# Reshaping a nanobody against a bacterial monooxygenase

The target was a bacterial monooxygenase, or possibly one domain of it, and the binder was a 115-residue nanobody. Every structure and binding outcome below was computed, and none was measured.

Target sequence: MSLHVVAELRAASGQEDRLRTTLEALIEPSLAEEGAISYQPFVDPNDPRHWVMVEEWTDNDALEAHFRTPHFQHAAKVLEDVLAEPLVVRRLTPA

Starting nanobody: EVQLVESGGGLVQTGDSLRLSCAASGSSGIIFLMAWFRQAPGKQRELVARVFNDGDIDYADFAKVRFTISRDTAKQTVYLQMSSLRPEDTAVYYCAVRDGYYRYWGQGTQVTVSS

Modelled complex:
Amino acid sequence: MSLHVVAELRAASGQEDRLRTTLEALIEPSLAEEGAISYQPFVDPNDPRHWVMVEEWTDNDALEAHFRTPHFQHAAKVLEDVLAEPLVVRRLTPA
Amino acid sequence: EVQLVESGGGLVQTGDSLRLSCAASGSSGIIFLMAWFRQAPGKQRELVARVFNDGDIDYADFAKVRFTISRDTAKQTVYLQMSSLRPEDTAVYYCAVRDGYYRYWGQGTQVTVSS
Repeated sequence: MSLHVVAELRAASGQEDRLRTTLEALIEPSLAEEGAISYQPFVDPNDPRHWVMVEEWTDNDALEAHFRTPHFQHAAKVLEDVLAEPLVVRRLTPA
Repeated sequence: EVQLVESGGGLVQTGDSLRLSCAASGSSGIIFLMAWFRQAPGKQRELVARVFNDGDIDYADFAKVRFTISRDTAKQTVYLQMSSLRPEDTAVYYCAVRDGYYRYWGQGTQVTVSS
């Protein structure tokens, strides 16, 4: 059963470009992971500091492997400094 | 999912030292970051120090000289050695970790520094 993830991110004032570049840099390496089905950022057209990552992984083990990658760990470190508030994450399965 | 147990707080006098510890359990992944925060009465919670799984350490300015953070990766435990304590250090000290996308908080340990 595939695992869907929705993560909402909001940049701190002045950190909008760092958030964007960090999330954009994650796309290609994340899609190259064996268990990645989809990995796509979205930006809120009414608030360009508000981003949503929509992801799909083959299973929970694939998501755990994603957390161990150098590209995820680098991004996570940058995100500690650029987010205005804690990210909001939901893990979902298809209805 | 991740559970955090802080210990080591208490009532001490100005100039004393304390060592806080926080043990993490229940992680099914990699604990990327372990950190200490504190919250004094009427103030917002503030970072004291953090250590990443690659060994990088950051300190708040007030902590750089008097406090030392360290991590025992095998025990999934983070420590805060606090020296030369002052009444201004009185706060509830919270352990925090990042595991994957999620941040987890301990329930806190009280540190009270009397004059």

Residues are numbered sequentially along each chain, with no antibody numbering scheme.

The starting design sat against a helical stretch of the target and the neighbouring loop and strand. From CDR1, Ser28 hydrogen-bonded to the target's Glu64, while Ile30, Phe32 and Leu33 rested on its Arg68, Ala76 and Glu80, respectively. CDR2 gathered around the target's Gln73, Lys77 and Asp81. From CDR3, Arg98 and Arg103 paired with the target's Glu80, Tyr101 reached into a largely hydrophobic patch, and Tyr102 lay beside it.

## 1. p.Leu33Phe

With p.Leu33Phe, predicted binding went down. The binder's Leu33 had packed against Glu80 on the target's helical face. The mutant gave no reliable pose, so it is only an inference that the larger, stiffer ring fitted poorly there. Leucine stayed.

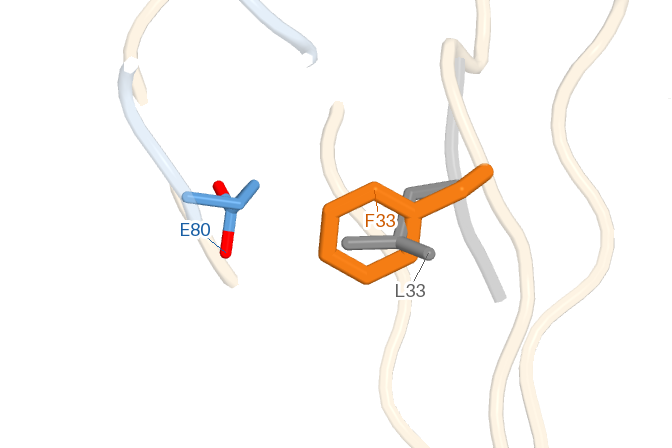
Close-up of p.Leu33Phe beside the target's Glu80, with the old side chain in gray, the new one in orange and target residues in blue. Only one of the repeated predictions is pictured each time, with dashes for its possible hydrogen bonds; the text goes by what most predictions agree on, which may be fewer bonds.

## 2. p.Tyr101Leu

The p.Tyr101Leu mutant was predicted to bind worse. In CDR3, Tyr101 had touched the target's Val5, Phe67, Phe72 and Val89 and hydrogen-bonded to its Glu55. The mutant could not be placed with confidence and was dropped. Leucine probably lacked the reach and flat surface to fill this patch.

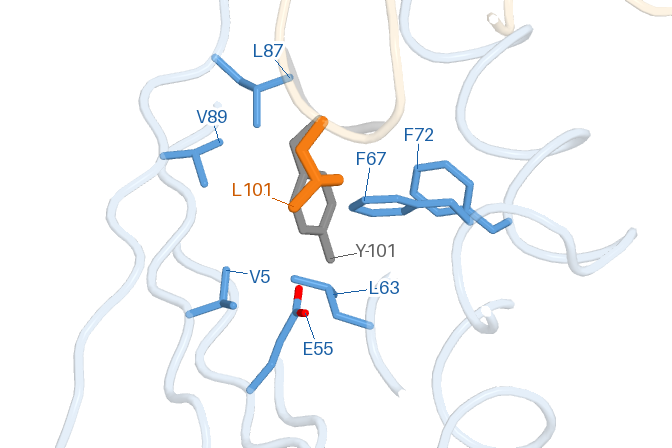
p.Tyr101Leu laid onto the earlier design's pose, among target residues including Glu55, Phe67, Phe72 and Val89.

## 3. p.Phe32Leu/p.Arg50Tyr/p.Tyr102Phe

The computed verdict on p.Phe32Leu/p.Arg50Tyr/p.Tyr102Phe was strongly destabilizing for binding. Phe32 had rested on the target's Ala76, Arg50 had formed a salt bridge with its Asp81, and Tyr102 had covered its Val89 and Arg91. Losing arginine's charge may have hurt, but with simultaneous changes and no dependable pose, no substitution could be singled out. None was kept.

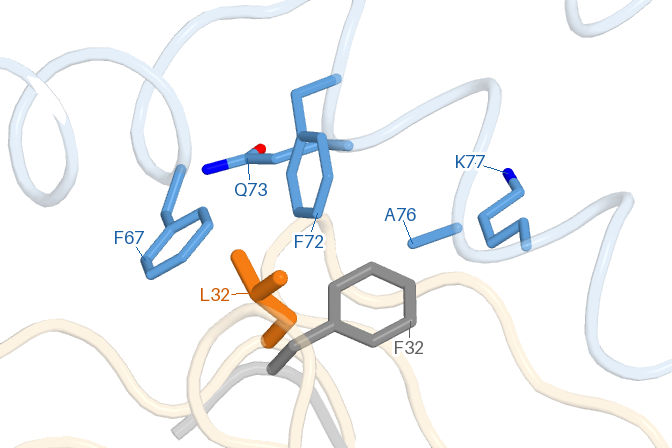
p.Phe32Leu near the target's Phe72, Gln73, Ala76 and Lys77.

## 4. p.Phe32Tyr

Upon p.Phe32Tyr, the complex was predicted to form about as readily as before. The new CDR1 ring kept the contact with the target's Ala76 and also reached its Phe72. Elsewhere, gains and losses may have cancelled: Arg98 packed on the target's Glu80 and Asp99 left the like-charged Glu64, but Tyr101 and Tyr102 lost some packing. The starting design remained in place.

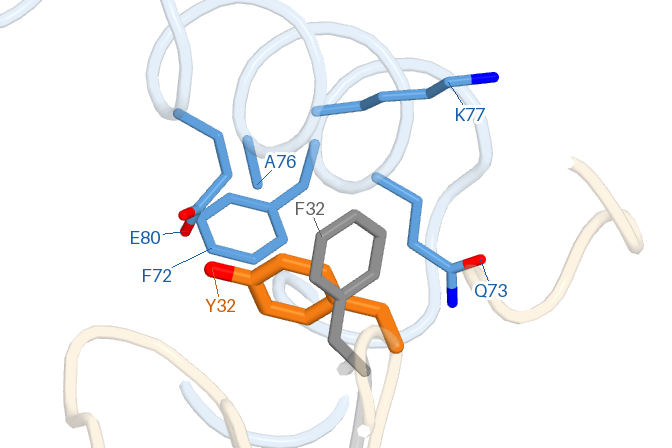
p.Phe32Tyr with the target's Phe72, Ala76 and nearby helical residues.

## 5. p.Tyr102Leu

Predicted binding fell with p.Tyr102Leu. Tyr102 had lain across the target's Val89 and Arg91, and the mutant's pose was uncertain. Leucine offers an arginine neither an aromatic face nor an opposite charge, which may explain the decline. It was not carried forward.

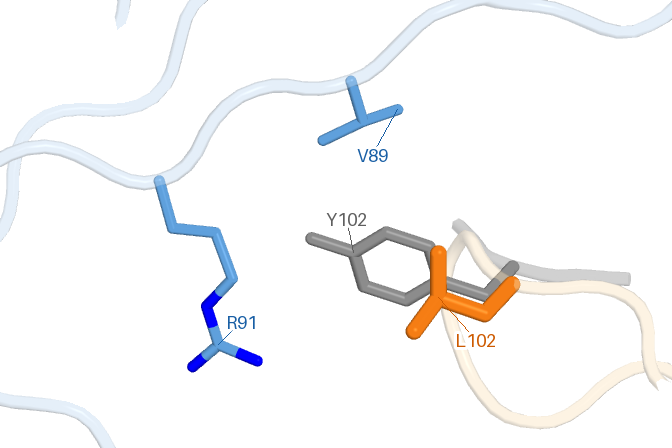
p.Tyr102Leu beside the target's Val89 and Arg91.

## 6. p.Phe52Val

For the p.Phe52Val mutant, the modelled interface bound far worse. In CDR2, Phe52 had packed against the target's Lys77, whose long hydrocarbon stem makes a good partner for a ring. No trustworthy pose emerged, but valine was plausibly too short to cover that stem. Phenylalanine was retained.

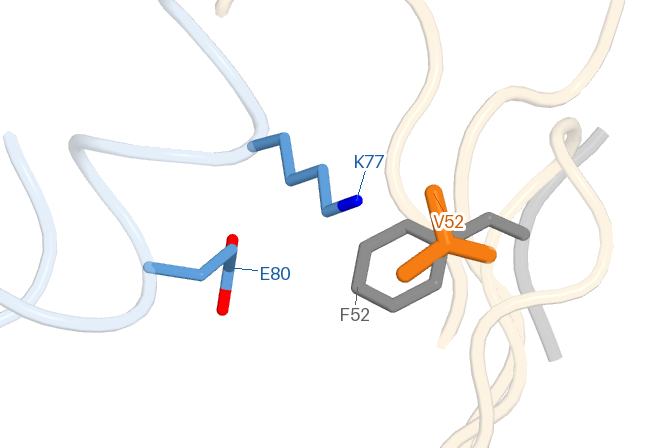
p.Phe52Val near the target's Lys77 and Glu80.

## 7. p.Tyr102Asp

The substitution p.Tyr102Asp was predicted to stabilize binding. Where tyrosine had packed on the target's Val89 and Arg91, aspartate formed a salt bridge with Arg91. Pairing with that charge apparently outweighed the lost packing. This mutant became the best design so far.

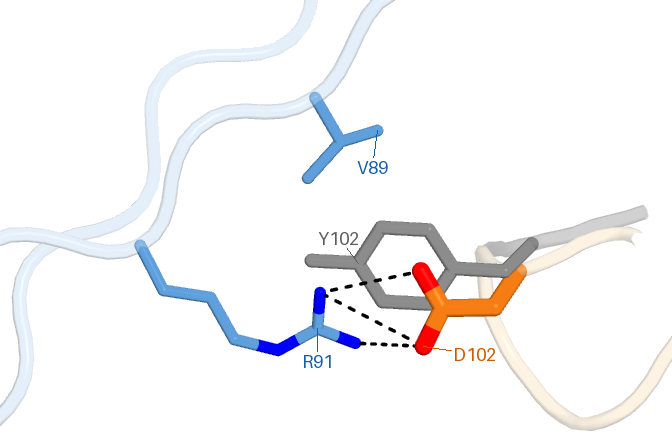
p.Tyr102Asp with the target's Val89 and Arg91.

## 8. p.Phe32Val

After p.Phe32Val, the complex was expected to form more readily. In the Asp102 design, Phe32 had leaned on the target's Gln73, Ala76 and Lys77, whereas valine touched only Ala76.

The smaller side chain may have let CDR1 settle against the helix. Ser28 gained a backbone hydrogen bond with the target's Arg68, and Ile30 gained one with its Gln73, along with packing there. The binder's Asp99 also lost its unfavorable closeness to the target's Glu64. Val32 joined Asp102 in the best design so far.

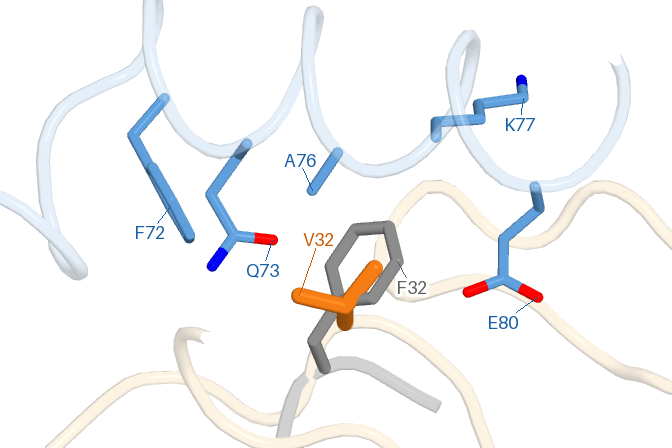
p.Phe32Val facing the target's Gln73, Ala76 and Lys77.

## 9. p.Asn53Ala

With p.Asn53Ala, computed binding went down. By this stage, Asn53 in CDR2 only grazed the target's Gln73, as did alanine, so the local contacts explained little. However, the newly gained contacts of Ser28 and Ile30 disappeared, suggesting that asparagine helped support CDR1. It was left in place.

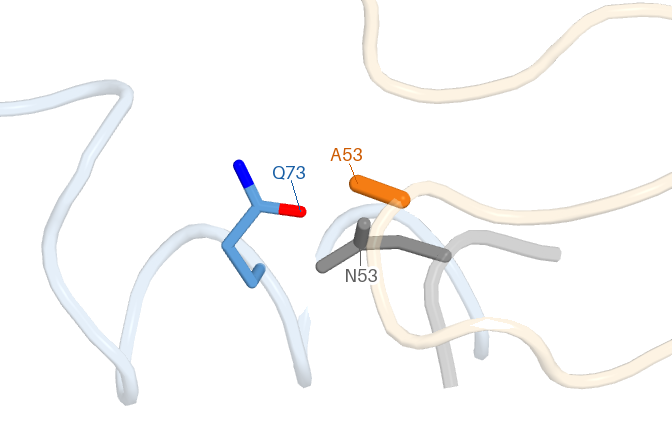
p.Asn53Ala near the target's Gln73.

## 10. p.Asp102Thr

The p.Asp102Thr mutant was expected to bind worse. The salt bridge to the target's Arg91 vanished, and threonine found no lasting contact. A small polar side chain seemed unable to replace the negative charge, so aspartate stayed.

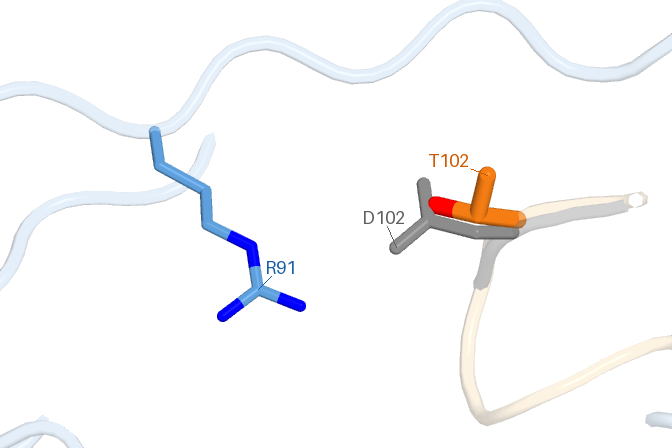
p.Asp102Thr beside the target's Arg91.

## 11. p.Arg103Lys

The computed effect of p.Arg103Lys on binding was roughly neutral. Lysine kept the positive charge in CDR3 but did not sustain arginine's salt bridge with the target's Glu80. The binder's Arg98 added packing on that glutamate, perhaps compensating. The substitution was not adopted.

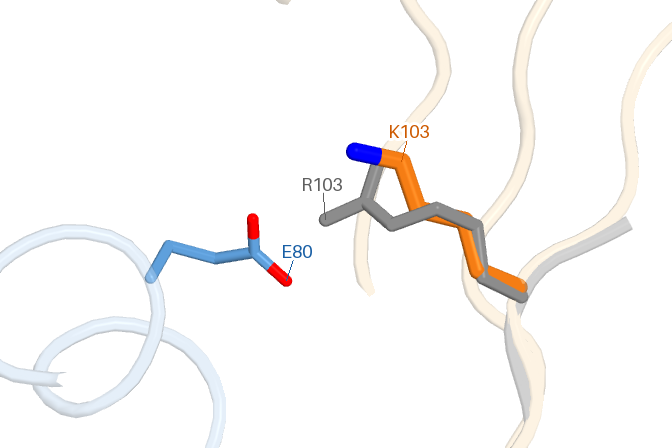
p.Arg103Lys near the target's Glu80.

## 12. p.Arg98Gln

Upon p.Arg98Gln, the modelled complex formed about as readily. In CDR3, Arg98 had packed on the target's Ala76 and paired with its Glu80, which glutamine merely brushed. The binder's Arg50 picked up a salt bridge to Glu80, possibly offsetting both that loss and the loss of some CDR1 contacts. The best design so far was unchanged.

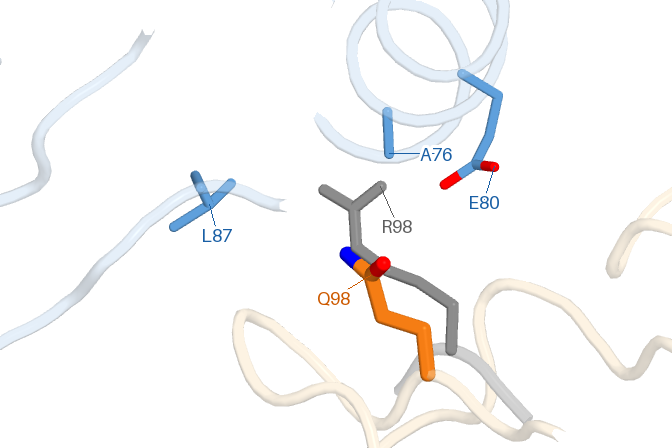
p.Arg98Gln among the target's Ala76, Glu80 and Leu87.

## 13. p.Ile30Phe/p.Phe52Trp/p.Asp56Glu

Predicted binding stayed about level with p.Ile30Phe/p.Phe52Trp/p.Asp56Glu. Phe30 reached the target's Phe67 but lost the backbone hydrogen bond to its Gln73. Trp52 extended the packing on the target's Lys77 and Glu80 to Ala76, while Glu56 kept the salt bridge to Lys77 without aspartate's packing. Ser28 lost its hydrogen bonds and Val32 its contact, so the extra ring surface may have come at CDR1's expense. The set was not kept.

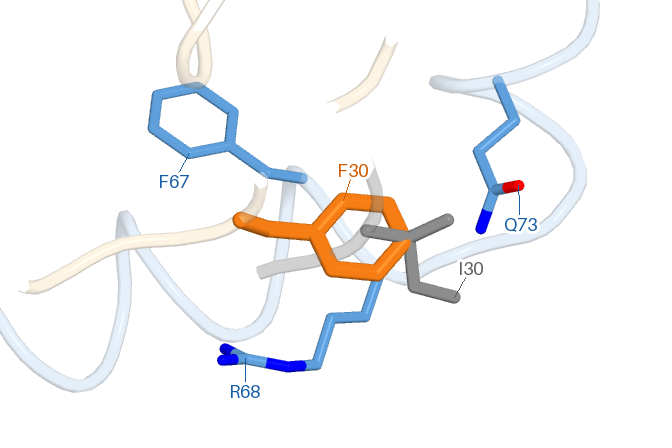
p.Ile30Phe with the target's Phe67, Arg68 and Gln73.

## 14. p.Tyr101Phe

For the p.Tyr101Phe mutant, the interface was predicted to bind much as before. Removing the hydroxyl cost the hydrogen bond to the target's Glu55, but the ring kept its hydrophobic neighbours and added the target's Leu63. Given the decline with leucine, the ring appeared to matter more than the hydroxyl. Tyrosine stayed.

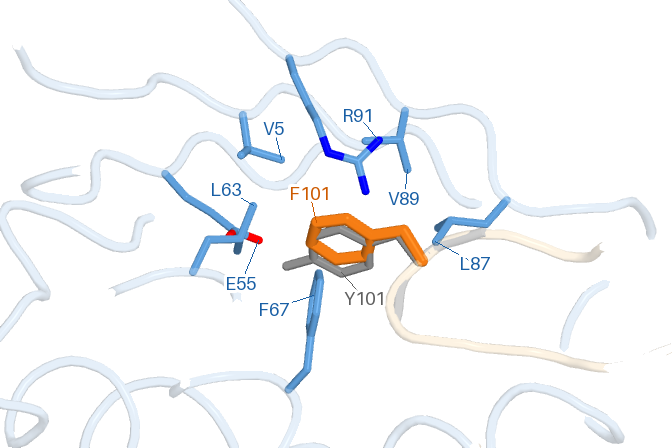
p.Tyr101Phe among target residues including Glu55, Leu63, Phe67, Leu87 and Val89.

## 15. p.Ile30Thr/p.Gly100Trp/p.Asp102Tyr

The combination p.Ile30Thr/p.Gly100Trp/p.Asp102Tyr was computed to be strongly destabilizing for binding, and no reliable pose was found. Ile30 had packed on the target's Arg68 and Gln73, Gly100 had skimmed its Phe67 and Phe72, and Asp102 had paired with its Arg91. Tryptophan may have crowded the glycine's spot, though the effects could not be separated. All were discarded.

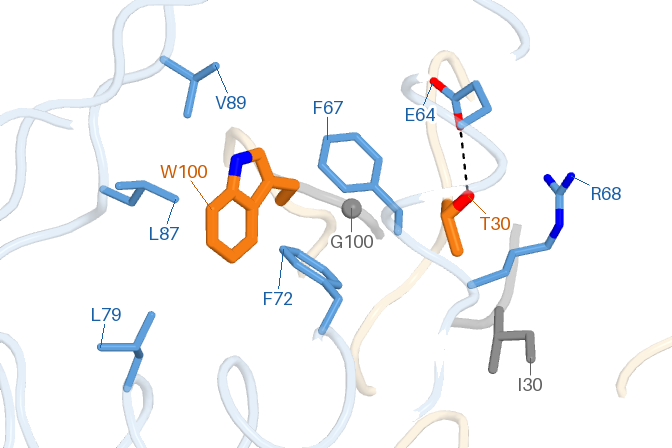
p.Gly100Trp and p.Ile30Thr near target residues including Glu64, Phe67, Arg68 and Phe72.

## 16. p.Arg103Thr

Following p.Arg103Thr, the complex was expected to form about as readily. Threonine lost the salt bridge to the target's Glu80 and made no stable contact instead. Together with the lysine mutant, this suggested that the bridge contributed little. Arginine nonetheless remained.

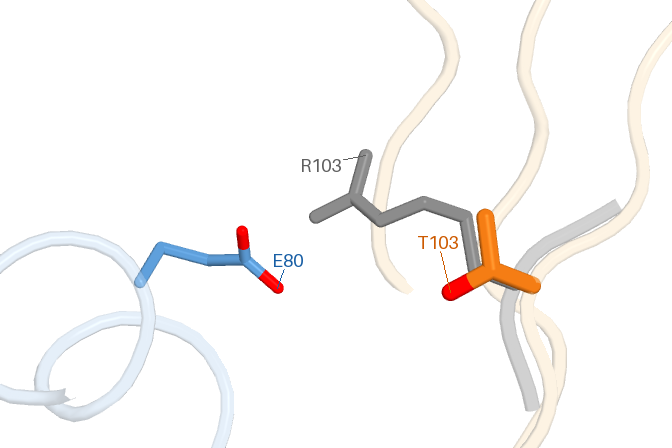
p.Arg103Thr near the target's Glu80.

## 17. p.Phe52Trp/p.Arg98Trp/p.Asp102Tyr

With p.Phe52Trp/p.Arg98Trp/p.Asp102Tyr, predicted binding went up, and the pose shifted. Trp52 covered the target's Ala76, Lys77 and Glu80. Trp98 gave up the salt bridge to Glu80 and packed on the target's Phe72, Ala76 and Leu87. Tyr102 exchanged the bridge to the target's Arg91 for packing on its Val88.

Meanwhile, the binder's Arg50 paired with Glu80, and Ile30 moved its backbone hydrogen bond from the target's Gln73 to Glu64 and reached Phe67. Ser28 lost its hydrogen bonds. Broader hydrophobic contact may explain the gain, but no substitution was tested alone on this design, so the credit belonged to the set. All were carried forward.

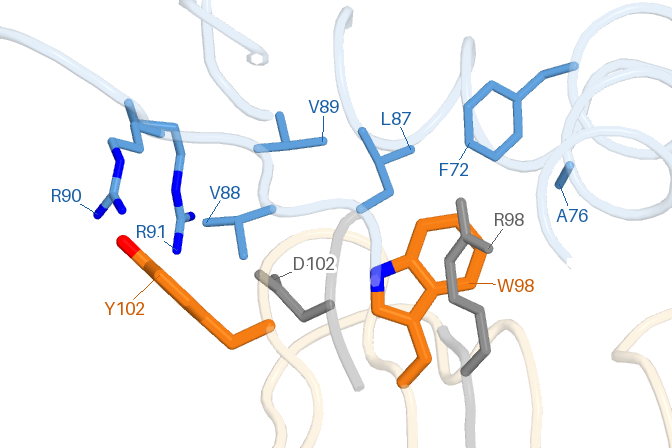
p.Arg98Trp and p.Asp102Tyr with target residues including Phe72, Ala76, Leu87, Val88 and Arg91.

## The final design

Mutant 17 was the best overall: EVQLVESGGGLVQTGDSLRLSCAASGSSGIIVLMAWFRQAPGKQRELVARVWNDGDIDYADFAKVRFTISRDTAKQTVYLQMSSLRPEDTAVYYCAVWDGYYRYWGQGTQVTVSS

It differed from the start by p.Phe32Val/p.Phe52Trp/p.Arg98Trp, with position 102 back at tyrosine. It was predicted to bind far better than the starting design, and its interface was modelled with confidence.

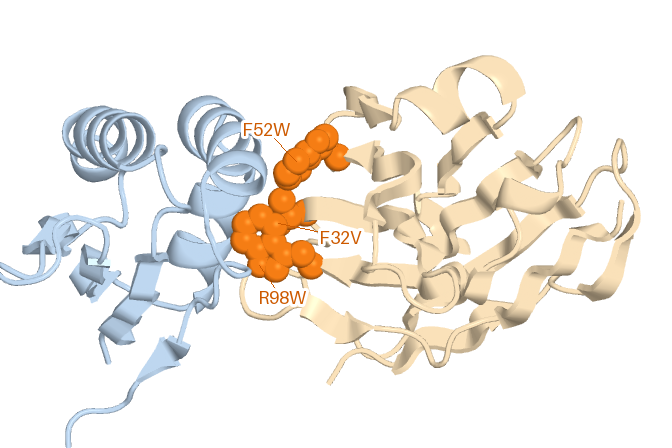
The final complex, with the target in pale blue, the binder in pale orange and the side chains that differ from the start as orange spheres.

## What this target wants from a binder

The predictions favored an aromatic ring at binder position 101. In the final pose, Tyr101 packed on the target's Leu63, Phe67, Val89 and Arg91, hydrogen-bonded to Glu64 and paired backbone to backbone with Val89. The binder's Trp98 and Ile30 extended this hydrophobic cover.

Along the helical face, the models favored a large ring at binder position 52, over the stem of the target's Lys77. The final design also kept complementary charges there: Asp54 and Asp56 for Lys77, and Arg50 for Glu80 and Asp81, although these were never changed individually.

A compact valine was favored at binder position 32, while 103 was tolerant. Position 102 depended on context: aspartate did best in the earlier pose, opposite the target's Arg91, and tyrosine featured in the shifted one.

The predictions argued against leucine at binder position 101, valine at 52, phenylalanine at 33, alanine at 53, and leucine or threonine at 102. Bulk at 100 also deserves caution, though it was only tried in combination.